# Side-chain substitutions in a nanobody against a Ferrimonas Gp4 domain

The starting design is a 112-residue nanobody (VHH) directed at the DNA primase/helicase Gp4 N-terminal Bacteriophage T7-like domain-containing protein from Ferrimonas. All structures and binding outcomes here are computed rather than measured.

Target sequence, possibly a single domain: MRLQKIKAAANGNWCSIYAHLAIDVPKRGKQGPCPLCGGVDRFHYDDLEGRGTWHCRKCDGQQAGDGFSLVASYYGVSFNGSLELVARAIGMEE

Starting nanobody: EVQLVESGGGLVQAGGSLRLSCVASGIDSGLDNAAWYRQPPGNERDWVATIRDSRKAYADSVKGRFTVSRDNAKNTLYLQMNSLEPEDTATYYCWDNGRKIWGQGTLVTVSS

Folding the sequences together gives this model.
């Protein structure tokens, strides 16, 4: 319900969402520094199916996920916290 | 060895205020990326508030009532809790996201 609306609104908008949340990612399809661990040239943002997908070979914890997972790991919030942050970034109430 | 110790919890009437503290020991730099979580009795731990560098974020349930802050000179993270409700009853935990360390928790009980 609310989750599905947020997912749908975020889909295809992850470059803007990351910028709004001050999460520096490399250009889509390019490798670069990881915003989570700082590893050089090990982070890839490929945005598969518009989901904001990413991969880092150097992270000790989660090494891949969708845009919500990156937000959660970056800010140290729960999954529900990542939904709230993303909803605010895309202009959705609650 | 880094340790986080929460304090300031206790029993308070609905509508009251409490200020929680989380003191970090064994660190040589501040709490630049830290958060408060809470675990209500019999429930899962929920995110409450985050401070990352100069940015603050709050869960919807506490926005406008709670304020997170820190004092780097004292290596201390604070949570000012105003307009407390019985639903805020929980054990409150300090989380250092940069170092991946939890505190031991401080219990807050809000009576009606």

Numbering is sequential along each chain, not by an antibody scheme. The nanobody covers helical target residues S73–Y75, the G76–S78 loop and the helix bearing G81, E84 and R88. In the framework, Y37 hydrogen-bonds to the loop's backbone, W47 lies against target V77 and G81, and D60 forms a salt bridge with target R88. CDR2 rests on target Y74 and Y75, while CDR3 contributes N97. Each step modifies the parent, the best design up to that point.

## 1. A59V+N97G

A59V+N97G is predicted to be very harmful. In the parent, CDR2 residue A59 grazes target E84, while N97 hydrogen-bonds to the backbone of target S73 and Y74 and contacts G76. The variant cannot be placed reliably. Glycine removes the bonding amide and valine adds bulk, so either could be responsible. The parent stays.

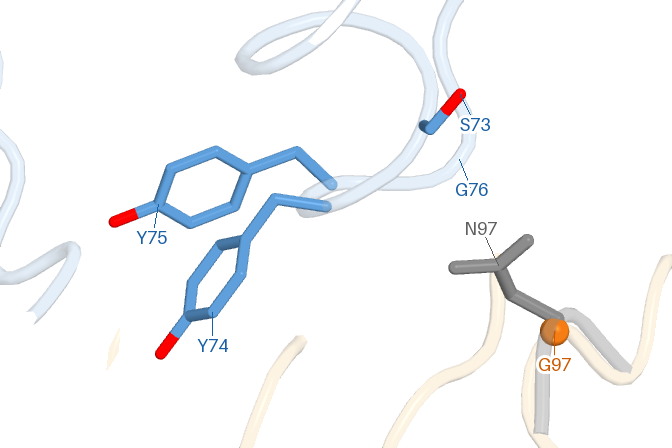
N97G overlaid on the parent's pose near target S73–G76, with the old side chain gray, the new orange and target residues blue. Only one of the repeated predictions is pictured each time, with dashes for its possible hydrogen bonds; the text counts only contacts that most of the models share.

## 2. A57G

A57G makes a far poorer predicted binder and is discarded. A57, in CDR2, only brushes target L85, yet the glycine variant has no dependable pose. So light a contact hardly explains this, though added backbone flexibility may contribute.

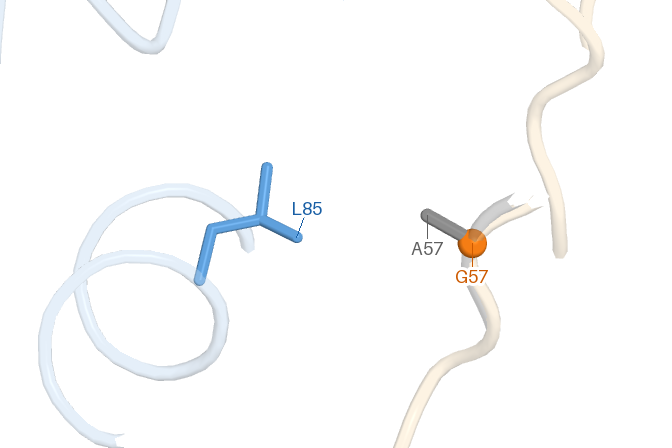
A57G overlaid on the parent's pose beside target L85.

## 3. A59V+N97M

Together, A59V+N97M are predicted to destabilize the complex severely. Again no trustworthy pose emerges. Methionine supplies bulk at position 97 but cannot reproduce the amide's hydrogen bonds to the target backbone. Because A59V is also present, the cause remains ambiguous, and neither substitution is kept.

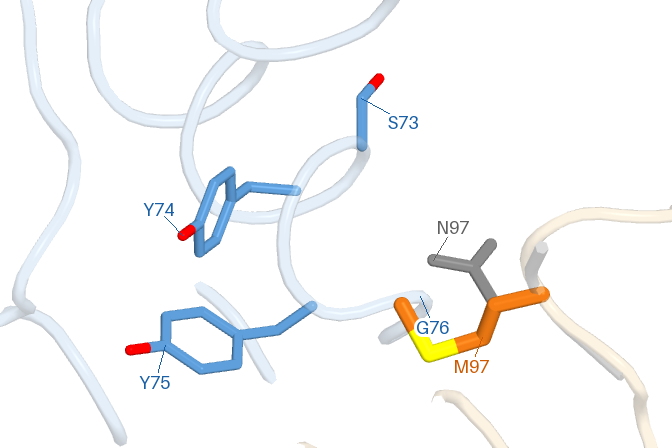
N97M overlaid on the parent's pose near target S73–G76.

## 4. R55T+G98N

R55T+G98N yields a much better predicted binder and becomes the parent. CDR2 residue R55 only skims target H20, A22 and Y75, whereas T55 settles against Y75. Position 98, in CDR3, makes no lasting contact before or after.

Elsewhere, binder T50 gains a hydrogen bond to the target G76 backbone, and binder K63 exchanges an unfavorable approach to target R88 for a salt bridge with E84. Binder D60 loses its backbone hydrogen bond to E84. A shorter, uncharged residue at 55 may seat CDR2 better, but the substitutions are not tested separately.

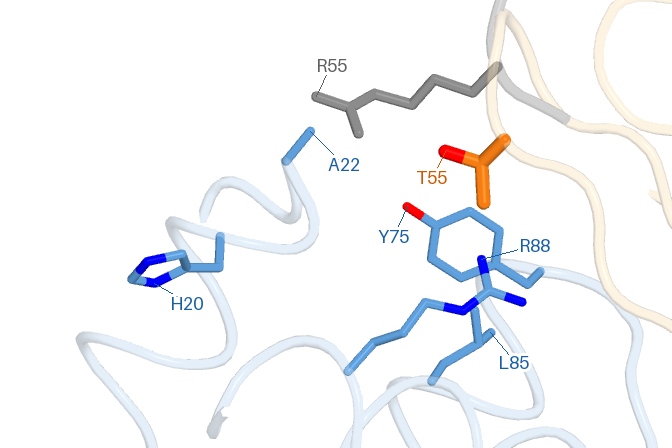
R55T with target H20, A22, Y75, L85 and R88.

## 5. R52K+K56T

In CDR2, R52K+K56T is predicted to be harmful. R52 lies against target Y74 and Y75 and hydrogen-bonds to both the backbone and side chain of Y74. Lysine keeps the charge and packing but loses these bonds, suggesting that arginine's broad guanidinium group matters. T56 retains the backbone hydrogen bond that K56 makes to target R88. The pair is rejected.

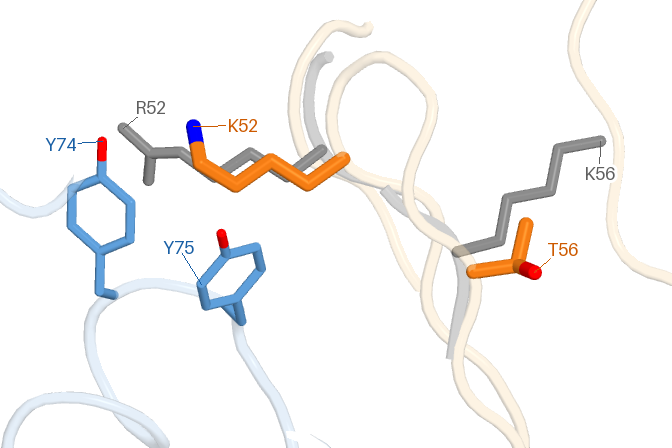
R52K+K56T with target Y74 and Y75.

## 6. S29A+K56I

S29A+K56I is predicted to stabilize the complex and is carried forward. Position 29, in CDR1, has no persistent target contact in either form. I56 preserves the bond to target R88, which uses the binder's backbone, and binder T50 gains a hydrogen bond to the target Y75 backbone. Removing a positive charge near R88 might help, but the threonine in step 5 does that too, and neither pair isolates the effect.

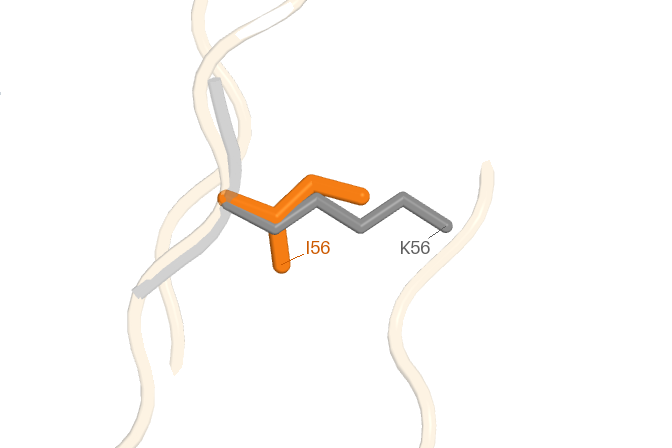
K56I, with no target residue close enough to draw.

## 7. L31T+T55I

With L31T+T55I, the nanobody is a poorer predicted binder, so the parent is retained. I55 lies against target Y75 as T55 does, and CDR1 position 31 stays out of regular contact. The contacts leave the decline unexplained.

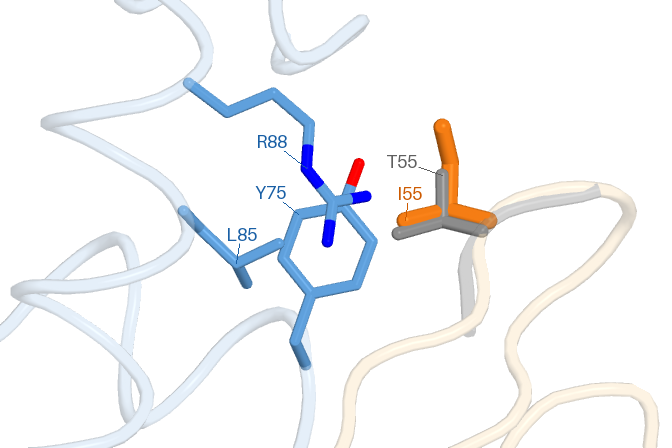
T55I with target Y75, L85 and R88.

## 8. A57L

A57L is predicted to be helpful and joins the parent. Alanine makes only glancing contact with target L85 and R88, while leucine nestles against Y75 and L85. With the glycine result, this suggests that position 57 benefits from a nonpolar side chain long enough to bridge the two target helices.

Contacts with the target loop also shift. Binder Y37 gains packing against G76 and V77 and a hydrogen bond to the S78 backbone. Binder W47 loses touch with S78, and T50 with G76 and V77.

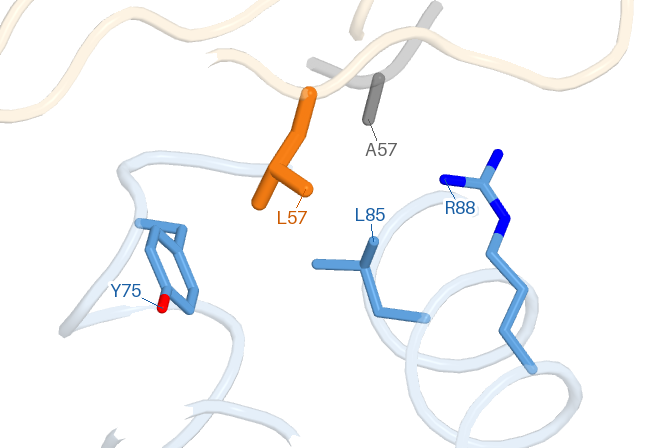
A57L with target Y75, L85 and R88.

## 9. D28G+G30S

D28G+G30S is predicted to be harmless but brings no gain, and is not adopted. Neither CDR1 position consistently touches the target before or after, which may explain why losing a charge and moving a glycine matter so little.

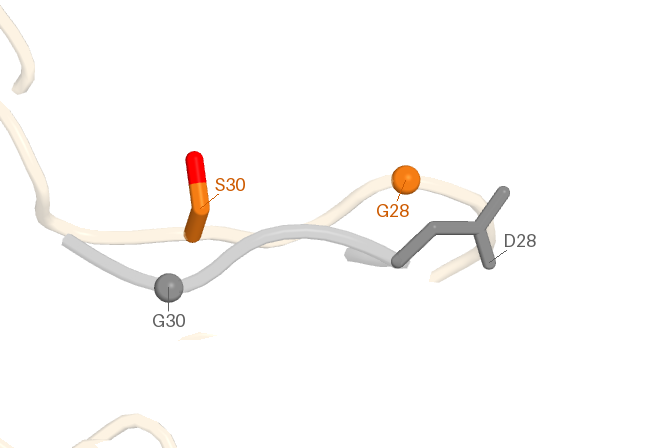
D28G+G30S, with no target residue close enough to draw.

## 10. G30S+A34V

Predicted binding is essentially unchanged by G30S+A34V. Both CDR1 positions remain outside the interface. Framework residue D46 loses a hydrogen bond to target N80, apparently at little cost. The parent stands.

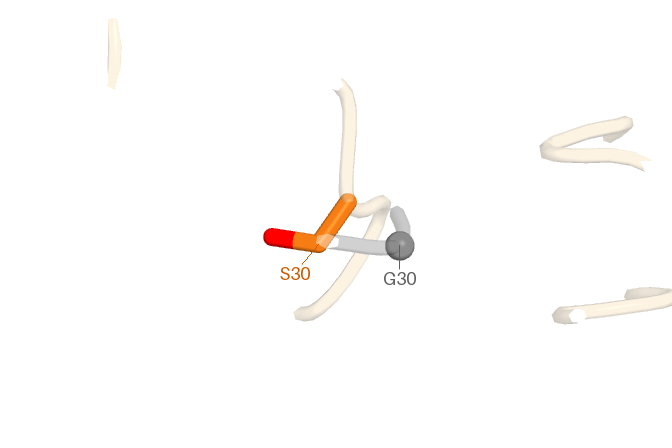
G30S, with no target residue close enough to draw.

## 11. D28G+D53G

D28G+D53G gives about as good a predicted binder as the parent and is set aside. Neither aspartate, in CDR1 and CDR2 respectively, engages the target steadily, nor do the glycines. These negative charges appear dispensable.

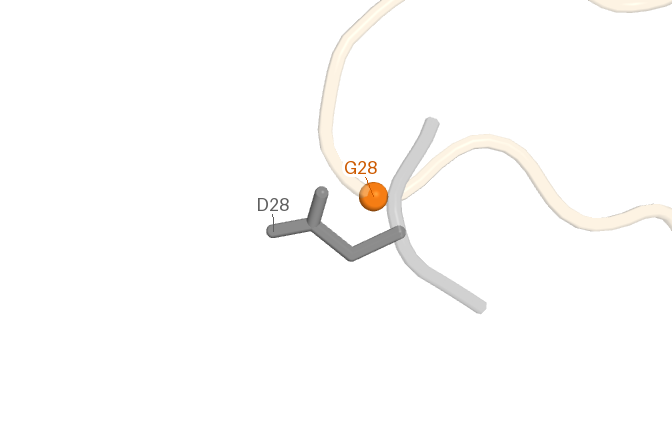
D28G, with no target residue close enough to draw.

## 12. Y58E+A59E

The CDR2 pair Y58E+A59E is predicted to destabilize the complex greatly and is dropped. The backbone hydrogen bond from Y58 to target R88 disappears, as does A59's faint contact with E84 and R88. Neither glutamate finds a stable partner. Binder Y37 loses the loop contacts gained in step 8, while W47 and T50 recover theirs. Adding acids beside binder D60 and near target E84 may cause repulsion that outweighs any attraction to R88.

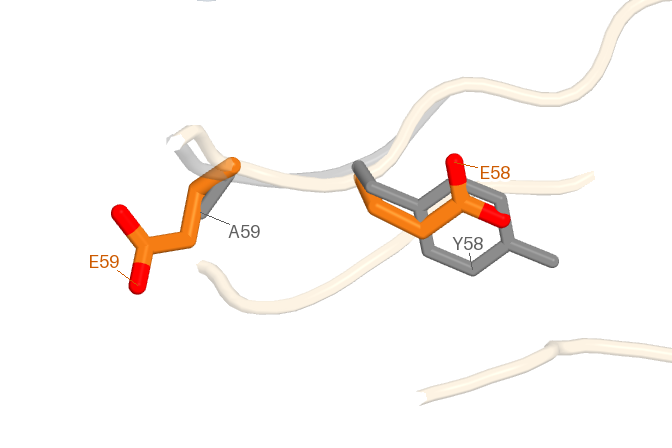
Y58E+A59E, with the parent overlaid on the variant's pose and no target residue close enough to draw.

## 13. A34V

On its own, A34V is predicted to be harmless. Neither side chain has a sustained target contact. Binder N97 loses its hydrogen bond to the target Y74 backbone, suggesting that this particular bond can be spared. With no gain, A34 remains.

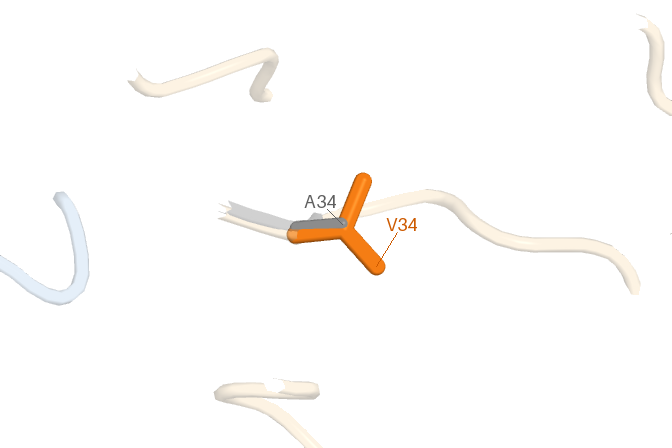
A34V, with no target residue close enough to draw.

## 14. N98S

N98S leaves the predicted stability of the complex about the same and is not kept. Neither residue holds a target contact. This tolerance hints that the gain in step 4 owes more to R55T, although simply replacing glycine at 98 could also matter.

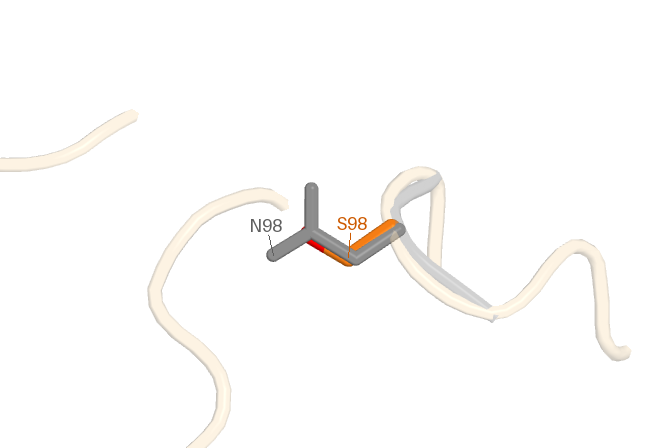
N98S, with no target residue close enough to draw.

## 15. L57I+Y58R

L57I+Y58R produces a poorer predicted binder and is rejected. I57 still meets target Y75 and L85, and R58 keeps the backbone bond to target R88. Hydrogen bonds from binder D46 to target N80 and from binder N97 to target Y74 vanish, though each is lost harmlessly in earlier steps. Isoleucine's different branching or a positive charge near R88 could be the cause.

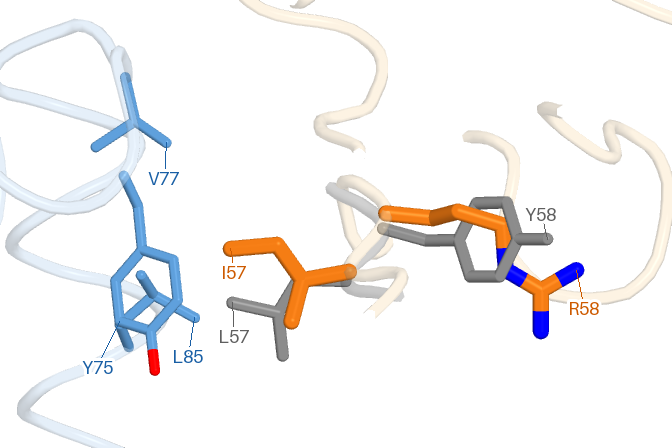
L57I+Y58R with target Y75, V77 and L85.

## 16. A59S+N97G

A59S+N97G is predicted to be highly harmful, and the parent is kept. A59 lightly touches target E84 and R88, N97 engages target S73, Y74 and G76, and the variant has no credible pose. That even a small serine at 59 gives this result points toward the loss of N97, without proving it.

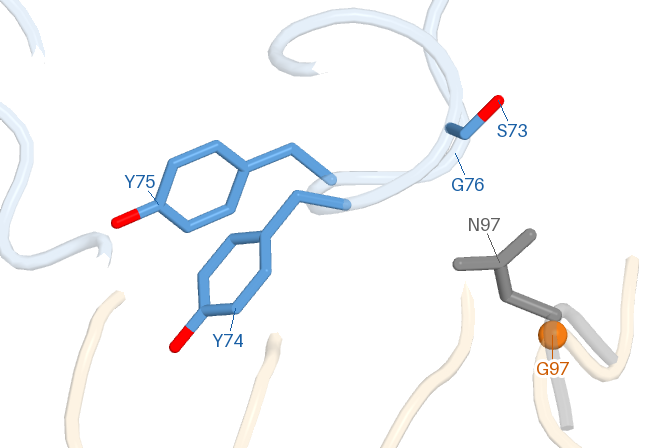
N97G near target S73–G76.

## The resulting design and what the target favors

The best design, from step 8, carries S29A+R55T+K56I+A57L+G98N. It is a far better predicted binder than the start, with a confidently modelled interface.

Final sequence: EVQLVESGGGLVQAGGSLRLSCVASGIDAGLDNAAWYRQPPGNERDWVATIRDSTILYADSVKGRFTVSRDNAKNTLYLQMNSLEPEDTATYYCWDNNRKIWGQGTLVTVSS

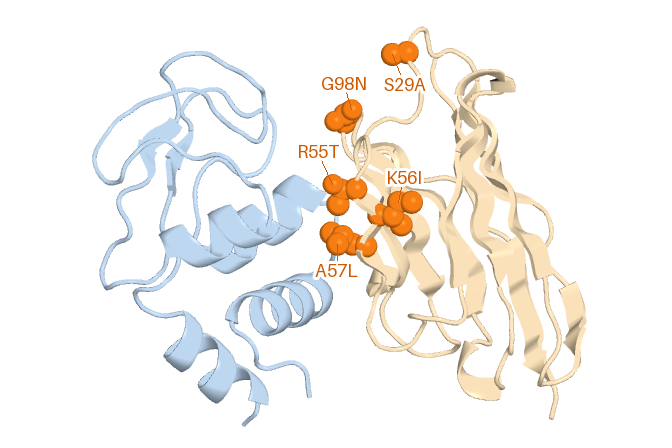
The final complex, with the target pale blue, the binder pale orange and side chains differing from the start as orange spheres.

The predictions favor a binder that combines hydrogen bonds to the target's S73–S78 backbone with nonpolar packing around Y75, V77 and L85. Leucine at binder position 57, spanning target Y75 and L85, is the only gain isolated to one substitution. Arginine appears preferable at 52, where it bonds to target Y74, and asparagine at 97, beside target S73–G76. Threonine at 55 and isoleucine at 56 accompany predicted gains, but only within pairs.

Binder Y37, D46, W47 and T50 are never varied, but supply aromatic packing and hydrogen bonds from target Y75 to G81. The Y58 backbone and acidic D60 hold target R88.

The predictions argue against glycine at 57, charged replacements around 58–59, and changing A59 and N97 together. The substitutions tried at 28, 30, 34 and 53, away from the interface, make little predicted difference.